# Antibody side chains at a charged surface of MT3158

A surface rich in aspartate, glutamate and arginine poses a difficult chemical problem: each charge that a binder covers gives up water and needs a polar partner in return. The uncharacterized protein MT3158 from Mycobacterium tuberculosis presents such a site, largely made of loops, to the antibody Fv examined here.

Target sequence: MVRETRVRVARVYEDIDPDDGQRVLVDRIWPHGIRKDDQRVGIWCKDVAPSKELREWYHHQPERFDEFASRYQEELHDSAALAELRKLTGRSVVTPVTATRHVARSHAAVLAQLLNGR

Starting Fv: VH: QVQLVQSGAEVKKPGASVKVSCKASGYEFTDSASHWVRQAPGQGLEWMGYINSTRLRTKYAQNFQDRVTMTRDTSISTAYMELSRLRSDDTAVYYCARVSHNIEFLNLAYWGQGTTVTVSS VL: DIVMSQSPSSLSASVGDRVTITCKSSQSVYFSNIKKNFLAWYQQKPGKSPKLLIYWGKDRASGVPDRFSGSGSGTDFTLTISSLQPEDFATYYCQQAMYKYTFGQGTKLEIK

The predicted pose of the binder on its target:
């Protein structure tokens, strides 16, 4: 039986694509240049974002990504915000979106892998 | 102001390929998709596909799937559409178009001037 | 793929007339996640690029006169020009963006 990915990732600034299903902003801080009624955001789930301490430690250094992902997953243990995201994946494709320039090495990419995995 | 400027007219023989360019200005190129739409003489608009500038993702209309390639060069804010194995019924005006990031999305608000491609023996 | 059917294919009208053009999609173009219809209307004059008139089924693009209005939902959509002006003689296209992009075949509006 073939399993298909139901969780994708994108930058918040990308054009709306219906293939994204439900877009969910996973940044703690509202993106620069995005109006409050901008439909690209979808749902704002700021409480799933990594802690300030972890984000500052990571500082988008590529060599730290594997450790960042591990520590972020530990922060998400028993997270109510993550549980809300999992409920959404049961009903549609979900796309975490972030203002982060390098999406593949972002917390949004970690979330997408988590939601597609277990 | 946003402008899309396309390359000039082309005359090709059947079996050849054509590559049309579309240079964007006054717009952040990397966050929005470039769409391609053609119009044969006396006919309607036909969507060919797009390339997403940020994720390098392409989506093509089914009837162009195995003949079209869309690429981009972000360093010069330019999108490209290449159509191979040309036939006489590929004679058309080819437009590039983009979504406005300042309005509600999925609308093609900006259009290039069109590039006439003529395929004849 | 979603097929877009416009009606009529052409019509003749006079300045001042009220004109209605319909567009029917083979599948719903309503996207419940953002509660919008992924349907747009374009105007095209001979030798010119298309111009966006209406997006999300009913919203006018910037600079579009208020005599242009869109209505409908799901599969059935209407473009109305409430009082036709000389500059409105053109070809009109509907377009869906719910699954890839598909244009209607066009409606040519001519002066009577």
């Amino acid at each position: 039986m073939v399993r298909e990915t139901r969780v994708r990732v994108a930058r918040v600034y990308e054009d709306i694509d219906p293939d994204d299903g439900q877009r969910v902003l996973v940044d703690r801080i509202w993106p620069h240049g995005i109006r409050k009624d901008d439909q690209r955001v979808g749902i704002w789930c700021k409480d799933v974002a990594p802690s300030k301490e972890l984000r500052e430690w990571y500082h988008h250094q590529p060599e730290r990504f594997d450790e960042f992902a591990s520590r972020y997953q530990e922060e998400l243990h028993d997270s109510a915000a993550l549980a809300e995201l999992r409920k959404l994946t049961g009903r549609s494709v979900v796309t975490p979106v972030t203002a982060t320039r390098h999406v593949a090495r972002s917390h949004a990419a970690v979330l997408a892998q988590l939601l597609n995995g277990r | 102001q946003v402008q899309l400027v396309q390359s000039g007219a082309e005359v090709k023989k059947p079996g050849a390929s054509v590559k049309v360019s579309c240079k964007a200005s006054g717009y952040e190129f990397t966050d929005s998709a470039s769409h391609w739409v053609r119009q044969a003489p006396g006919q309607g608009l036909e969507w060919m596909g797009y390339i997403n500038s940020t994720r390098l993702r392409t989506k093509y209309a089914q009837n162009f799937q195995d003949r079209v390639t869309m690429t981009r060069d972000t360093s010069i804010s330019t999108a490209y559409m290449e159509l191979s194995r040309l036939r006489s019924d590929d004679t058309a005006v080819y437009y590039c178009a983009r979504v406005s990031h300042n309005i509600e999305f999925l609308n093609l608000a900006y259009w290039g001037q069109g590039t006439t491609v003529t395929v004849s023996s | 793929d979603i097929v877009m059917s416009q009606s009529p294919s052409s019509l003749s009208a006079s300045v001042g007339d009220r004109v209605t053009i319909t567009c029917k999609s083979s599948q719903s173009v309503y996207f419940s996640n953002i509660k919008k219809n992924f349907l747009a209307w374009y105007q095209q004059k001979p030798g010119k690029s298309p111009k966006l008139l209406i997006y999300w089924g009913k919203d006018r693009a910037s600079g579009v006169p208020d005599r242009f209005s869109g209505s409908g939902s799901g599969t059935d959509f209407t473009l109305t020009i409430s009082s036709l002006q000389p500059e409105d003689f053109a070809t009109y296209y509907c377009q869906q963006a719910m699954y890839k992009y598909t244009f209607g075949q066009g409606t040519k509006l001519e002066i009577k």

Every structure and every effect on binding described here comes from computation, not experiment. Binder residues carry the prefix H: (heavy chain) or L: (light chain), and target residues carry none. Numbering is sequential along each chain and follows no antibody scheme. Each design applies swaps to the incumbent, the best design so far, and these are carried forward only if the design replaces it.

## 1. H:R55N + L:M98W

H:R55 forms salt bridges with E14 and D20, touches A10 and hydrogen-bonds to the V9 backbone, but lies near the like-charged R8. L:M98 rests on P18. The mutant should bind far less avidly than the incumbent. No reliable pose emerges, so contacts cannot apportion the loss.

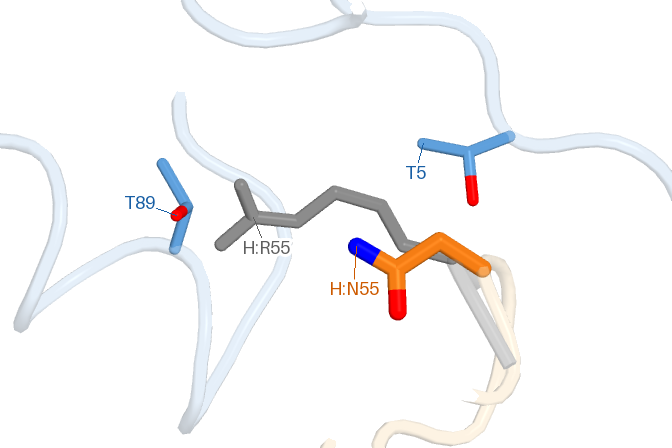
H:R55N near target T5 and T89, with the old binder overlaid on the new pose (old side chain gray, new orange, target blue). In every panel, a dashed line is a polar contact in that particular model; the text counts only contacts that most of the models share.

## 2. H:T30L + H:R55S

H:T30, in CDR-H1, has no steady contact, while H:R55, in CDR-H2, bridges E14 and D20. In this variant the predicted interaction is strengthened, and it becomes the incumbent. H:L30 makes no lasting contact, H:S55 only grazes E14, and H:R57 now lies against R8. Removing a positive charge near R8 may outweigh the lost salt bridges, although neither swap is isolated.

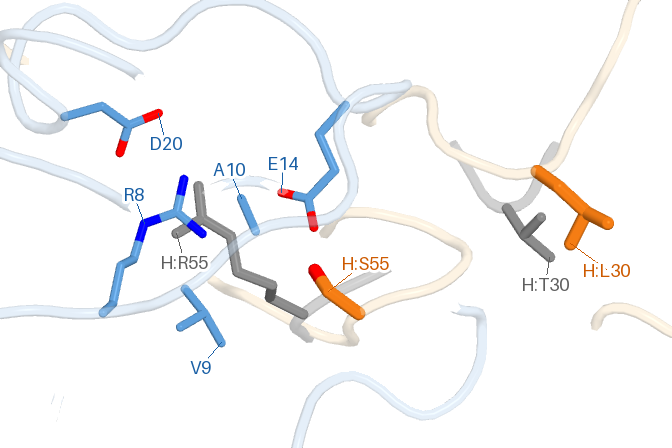
H:R55S and H:T30L with target R8, V9, A10, E14 and D20.

## 3. H:R57Y + H:K59N

In CDR-H2, H:R57 pairs with D17 and D20, and H:K59 with D17 and D19. With these swaps in place, the binder is predicted to underperform the incumbent severely. Its placement becomes uncertain, plausibly because the aspartate cluster loses both counter-charges.

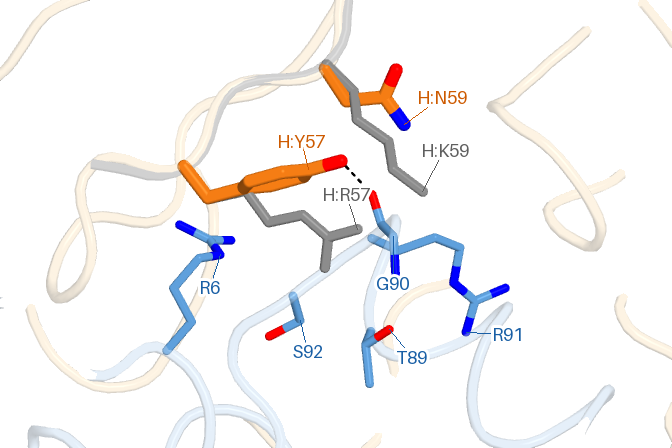
H:R57Y and H:K59N near target R6 and T89 to S92, with the old binder overlaid on the new pose.

## 4. H:R57Y + L:I34L

H:R57 touches R8 besides its aspartate partners, and L:I34, in CDR-L1, touches Q39. The mutant should bind about as well as the incumbent, which stays. H:Y57 keeps the R8 contact, and L:L34 reaches both I16 and Q39. The arginine's salt bridges thus appear dispensable or compensated, casting suspicion on H:K59N in design 3.

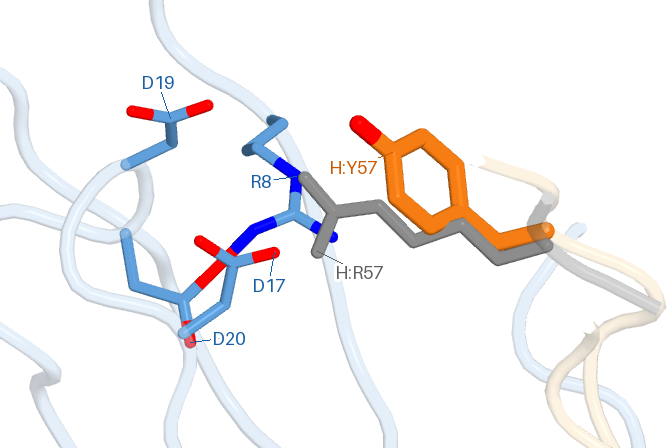
H:R57Y with target R8, D17, D19 and D20.

## 5. H:R57E + H:L106Y

H:R57 faces D17 and D20, while H:L106, in CDR-H3, leans on I16. In this variant the modelled interaction is greatly weakened, and no dependable pose is found. Glutamate could repel the aspartates, or tyrosine could crowd I16.

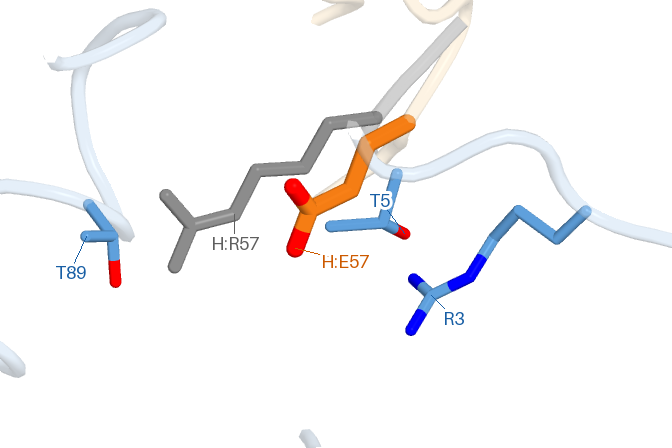
H:R57E near target R3, T5 and T89, with the old binder overlaid on the new pose.

## 6. H:L106N + L:N33G

H:L106 contacts I16, and L:N33 hydrogen-bonds to the G21 backbone. With both swaps, the binder is expected roughly to match the incumbent, which is retained. H:N106 touches D15 and I16 and bonds to the I16 backbone, whereas L:G33 loses contact. Polar gains and losses may cancel.

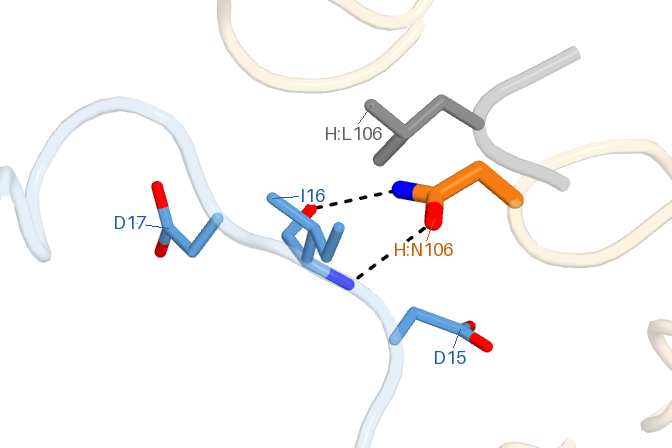
H:L106N with target D15, I16 and D17.

## 7. H:L56D + L:M98L

H:L56 has no stable partner, and L:M98, in CDR-L3, covers P18. The mutant should bind less avidly than the incumbent. L:L98 still covers P18 and H:D56 makes no steady contact, but H:R57 loses its bridge to D20. The added negative charge may divert this neighbouring arginine.

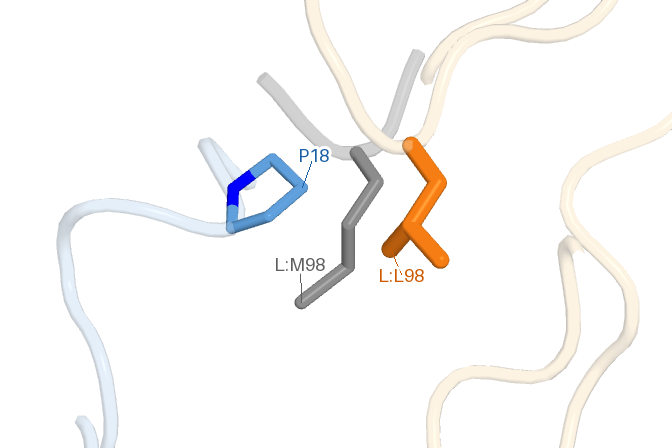
L:M98L with target P18.

## 8. L:I34H + L:M98L

L:I34 touches Q39, and L:M98 touches P18. In this variant the computed interaction is strengthened, and both swaps are carried forward. L:H34 lies against I16 and Q39, hydrogen-bonding to the latter's side chain and backbone, while L:L98 retains P18. H:F105 also gains a backbone bond to I16. Histidine is the likelier contributor, since its ring adds hydrogen bonding that isoleucine cannot, but it is not tested alone.

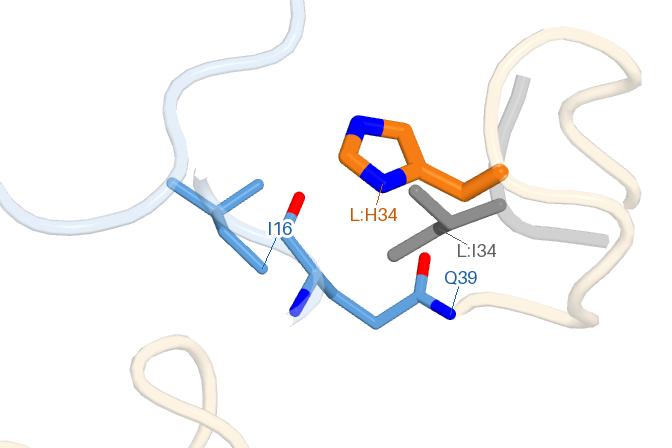
L:I34H with target I16 and Q39.

## 9. H:E28D + H:T54G

Neither H:E28 in CDR-H1 nor H:T54 in CDR-H2 steadily touches the target in the incumbent. With these swaps, the binder is predicted to outperform it slightly and takes its place. The new residues also lack steady contacts; H:R57 settles against D17 and H:S32 loses a bond to D15. These shifts do not clearly explain the gain.

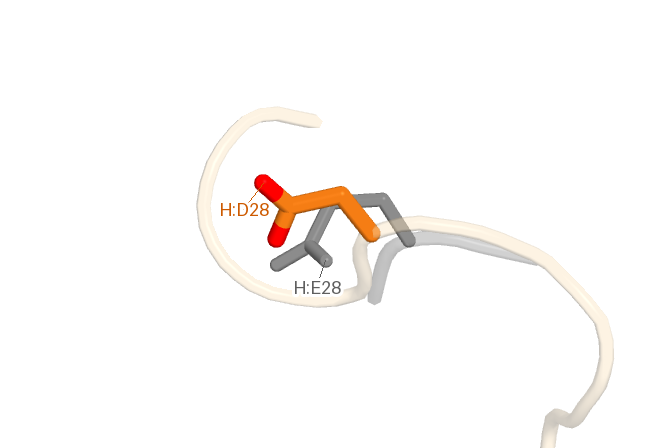
H:E28D, with no target residue near enough to draw.

## 10. H:S32H + H:E104I

H:S32, in CDR-H1, brushes D15, and H:E104, in CDR-H3, brushes I16. The mutant should bind much less avidly than the incumbent. H:H32 hydrogen-bonds to D15 and H:I104 skims R35, D37 and Q39, but H:F105 loses both its packing and its backbone bond with I16. Disturbing CDR-H3 may cost more than the new bond returns.

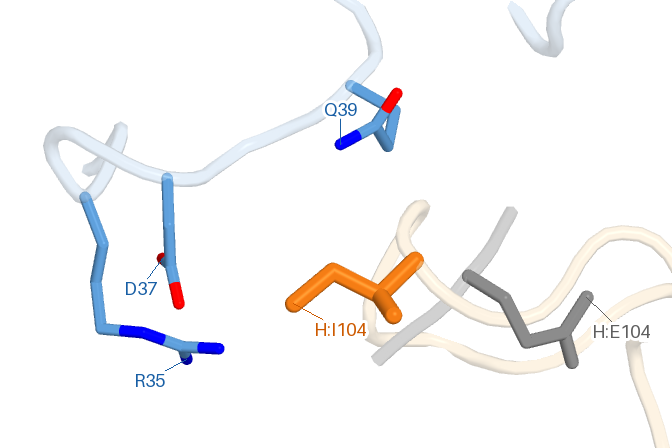
H:E104I with target R35, D37 and Q39.

## 11. L:F38W + L:L98I

L:F38, in CDR-L1, spans I16 and P18, and L:L98 shares P18. In this variant the predicted interaction is sharply weakened. L:W38 keeps both partners, but L:I98 scarcely reaches P18, and H:F105 loses its backbone bond. A larger ring or a differently branched side chain may spoil a close nonpolar fit.

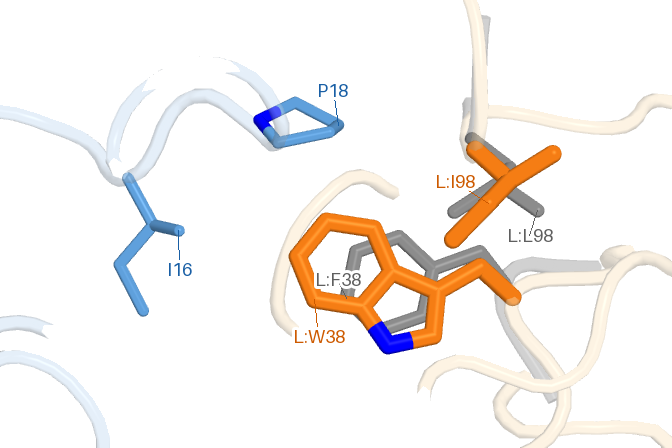
L:F38W and L:L98I with target I16 and P18.

## 12. L:N33K + L:F38L

L:N33 bonds to the G21 backbone, and L:F38 covers I16 and P18. With both replaced, the binder is expected to fall far below the incumbent. L:K33 merely grazes G21, Q22 and S92, while L:L38 leaves I16 and hardly meets P18. Since design 6 tolerates losing the G21 bond, the missing ring is the likelier cause.

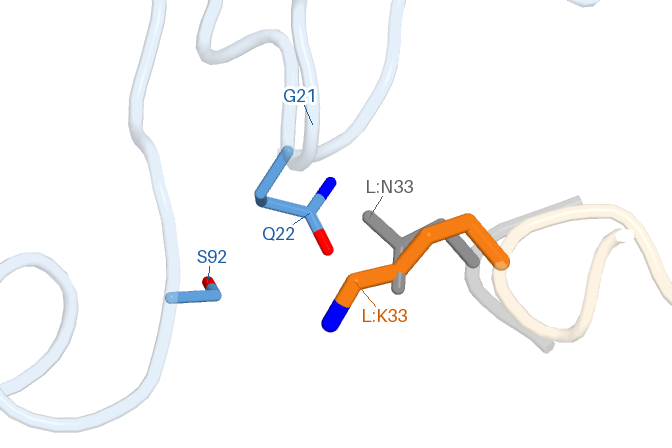
L:N33K with target G21, Q22 and S92.

## 13. H:D31H + H:A33N

In CDR-H1, H:D31 forms a salt bridge with R11 and touches Y13, while the H:A33 backbone bonds to D15. The mutant should bind far less avidly than the incumbent. H:H31 hydrogen-bonds to R11 and the D15 backbone, and H:N33 adds packing against D15, yet the salt bridge and the H:F105 backbone bond disappear. Extra contact apparently does not make up for them.

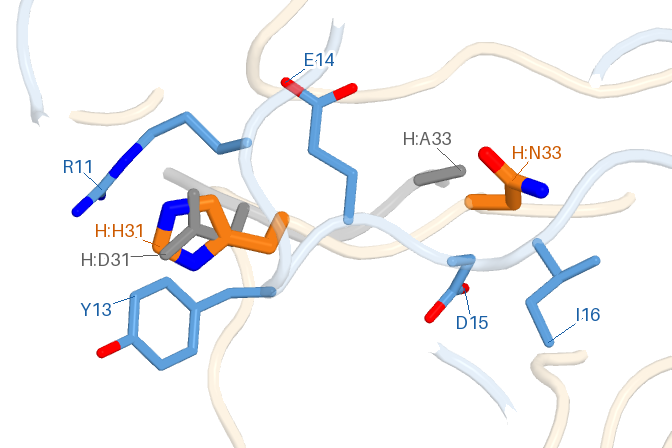
H:D31H and H:A33N with target R11 and Y13 to I16.

## 14. H:L56G + H:V99G

H:L56 has no persistent contact, whereas H:V99, in CDR-H3, sits against D15. In this variant the modelled interaction is greatly weakened, with no trustworthy pose. Glycines remove packing and add flexibility, which may leave the loops poorly organized.

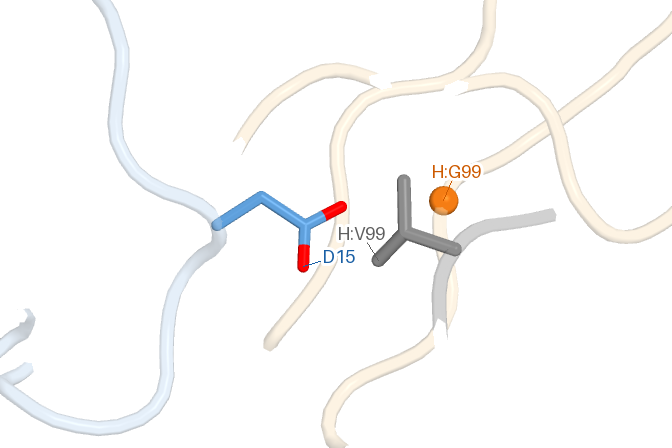
H:V99G with target D15.

## 15. H:V99H + L:L98F

H:V99 abuts D15, and L:L98 abuts P18. With rings at both positions, the binder is predicted to underperform the incumbent by a wide margin. The complex cannot be placed with confidence, so crowding at either position remains conjecture.

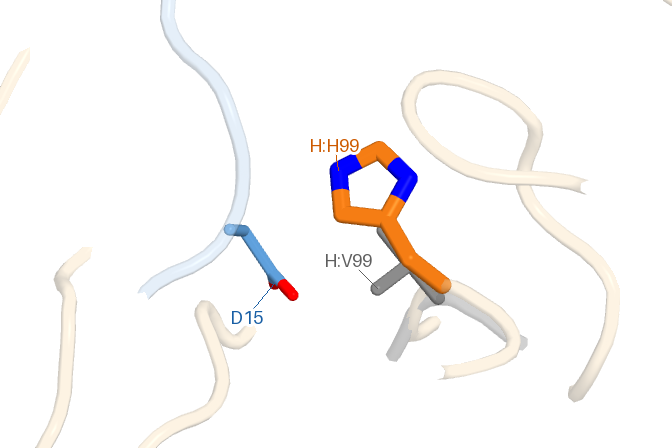
H:V99H with target D15.

## 16. H:S32N + H:F105R

H:S32 lightly touches D15, while H:F105 lies against I16, D38 and R40 and bonds to the I16 backbone. The mutant should bind much less avidly than the incumbent. H:N32 hydrogen-bonds to D15. H:R105 gains a salt bridge with D38, but loses the backbone bond and brings its charge close to R40, costs that may exceed the gain.

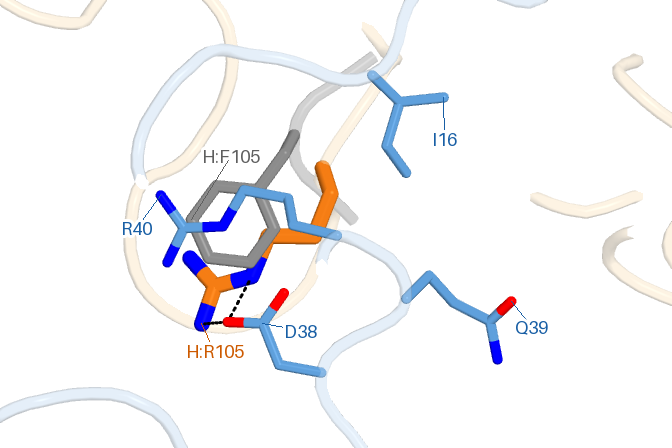
H:F105R with target I16, D38, Q39 and R40.

## 17. H:H101Q + H:L106H

Within CDR-H3, H:H101 has no steady partner and H:L106 contacts I16. In this variant the computed interaction is severely weakened, and the pose is unresolved. Design 6 tolerates H:N106, so polarity alone is an unlikely explanation; the shape of H:H106 or a structural role for H:H101 may matter.

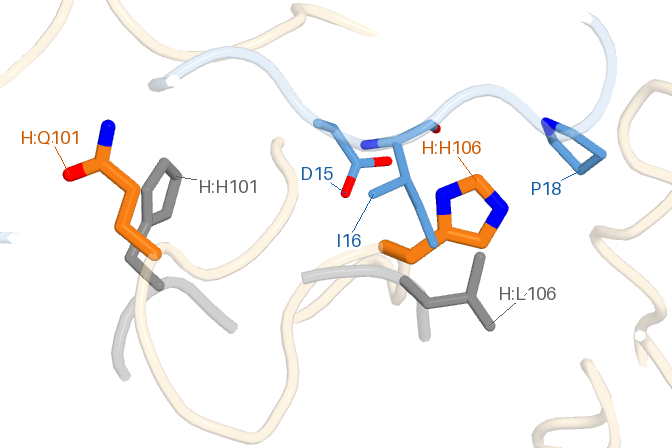
H:L106H and H:H101Q with target D15, I16 and P18.

## 18. H:H101D + L:H34N

H:H101 lacks a lasting contact, while L:H34 touches I16 and hydrogen-bonds to Q39. With these swaps, the binder is expected to trail the incumbent by far. No convincing pose results. Aspartate might repel D15, and asparagine may be too small to span I16 and Q39.

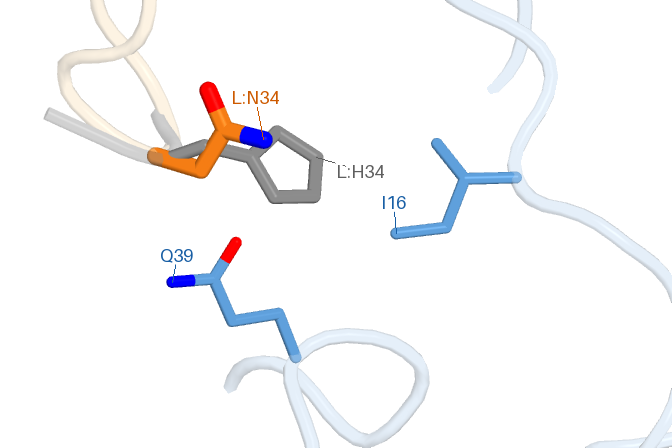
L:H34N with target I16 and Q39.

## The resulting interface

Design 9 is the best overall, carrying H:E28D + H:T30L + H:T54G + H:R55S + L:I34H + L:M98L. It is predicted to bind far better than the starting Fv, although its interface is modelled with only moderate confidence.

Final Fv: VH: QVQLVQSGAEVKKPGASVKVSCKASGYDFLDSASHWVRQAPGQGLEWMGYINSGSLRTKYAQNFQDRVTMTRDTSISTAYMELSRLRSDDTAVYYCARVSHNIEFLNLAYWGQGTTVTVSS VL: DIVMSQSPSSLSASVGDRVTITCKSSQSVYFSNHKKNFLAWYQQKPGKSPKLLIYWGKDRASGVPDRFSGSGSGTDFTLTISSLQPEDFATYYCQQALYKYTFGQGTKLEIK

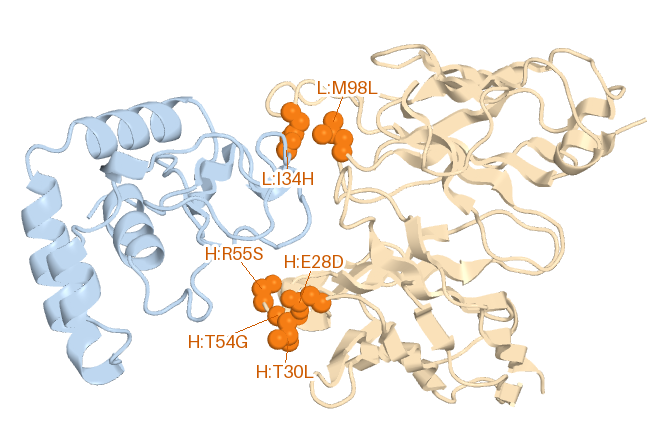
The final complex, with the target pale blue, the binder pale orange and side chains that differ from the start as orange spheres.

Because swaps come in pairs, preferences at single positions remain inferences. The predictions favor a closely fitted nonpolar centre over I16 and P18, with phenylalanines at H:105 and L:38 and leucine or methionine at L:98. Leucine suits H:106, where asparagine also appears tolerable. Around this centre they favor complementary charges: H:D31 for R11, and H:K59 for D17 and D19, supported by the more replaceable H:R57.

At the rim, the predictions favor histidine at L:34, which both packs and hydrogen-bonds at Q39, and serine over arginine at H:55. Compact H:A33 and H:V99 suit D15, while H:Y50 and L:N33 supply hydrogen bonds to D17 and G21. They disfavor new acids at H:56, H:57 or H:101, a positive charge beside R40, bulky rings at L:98, and glycine or histidine at H:99. Added contacts count for little in these models when H:F105 also loses its backbone hold on I16.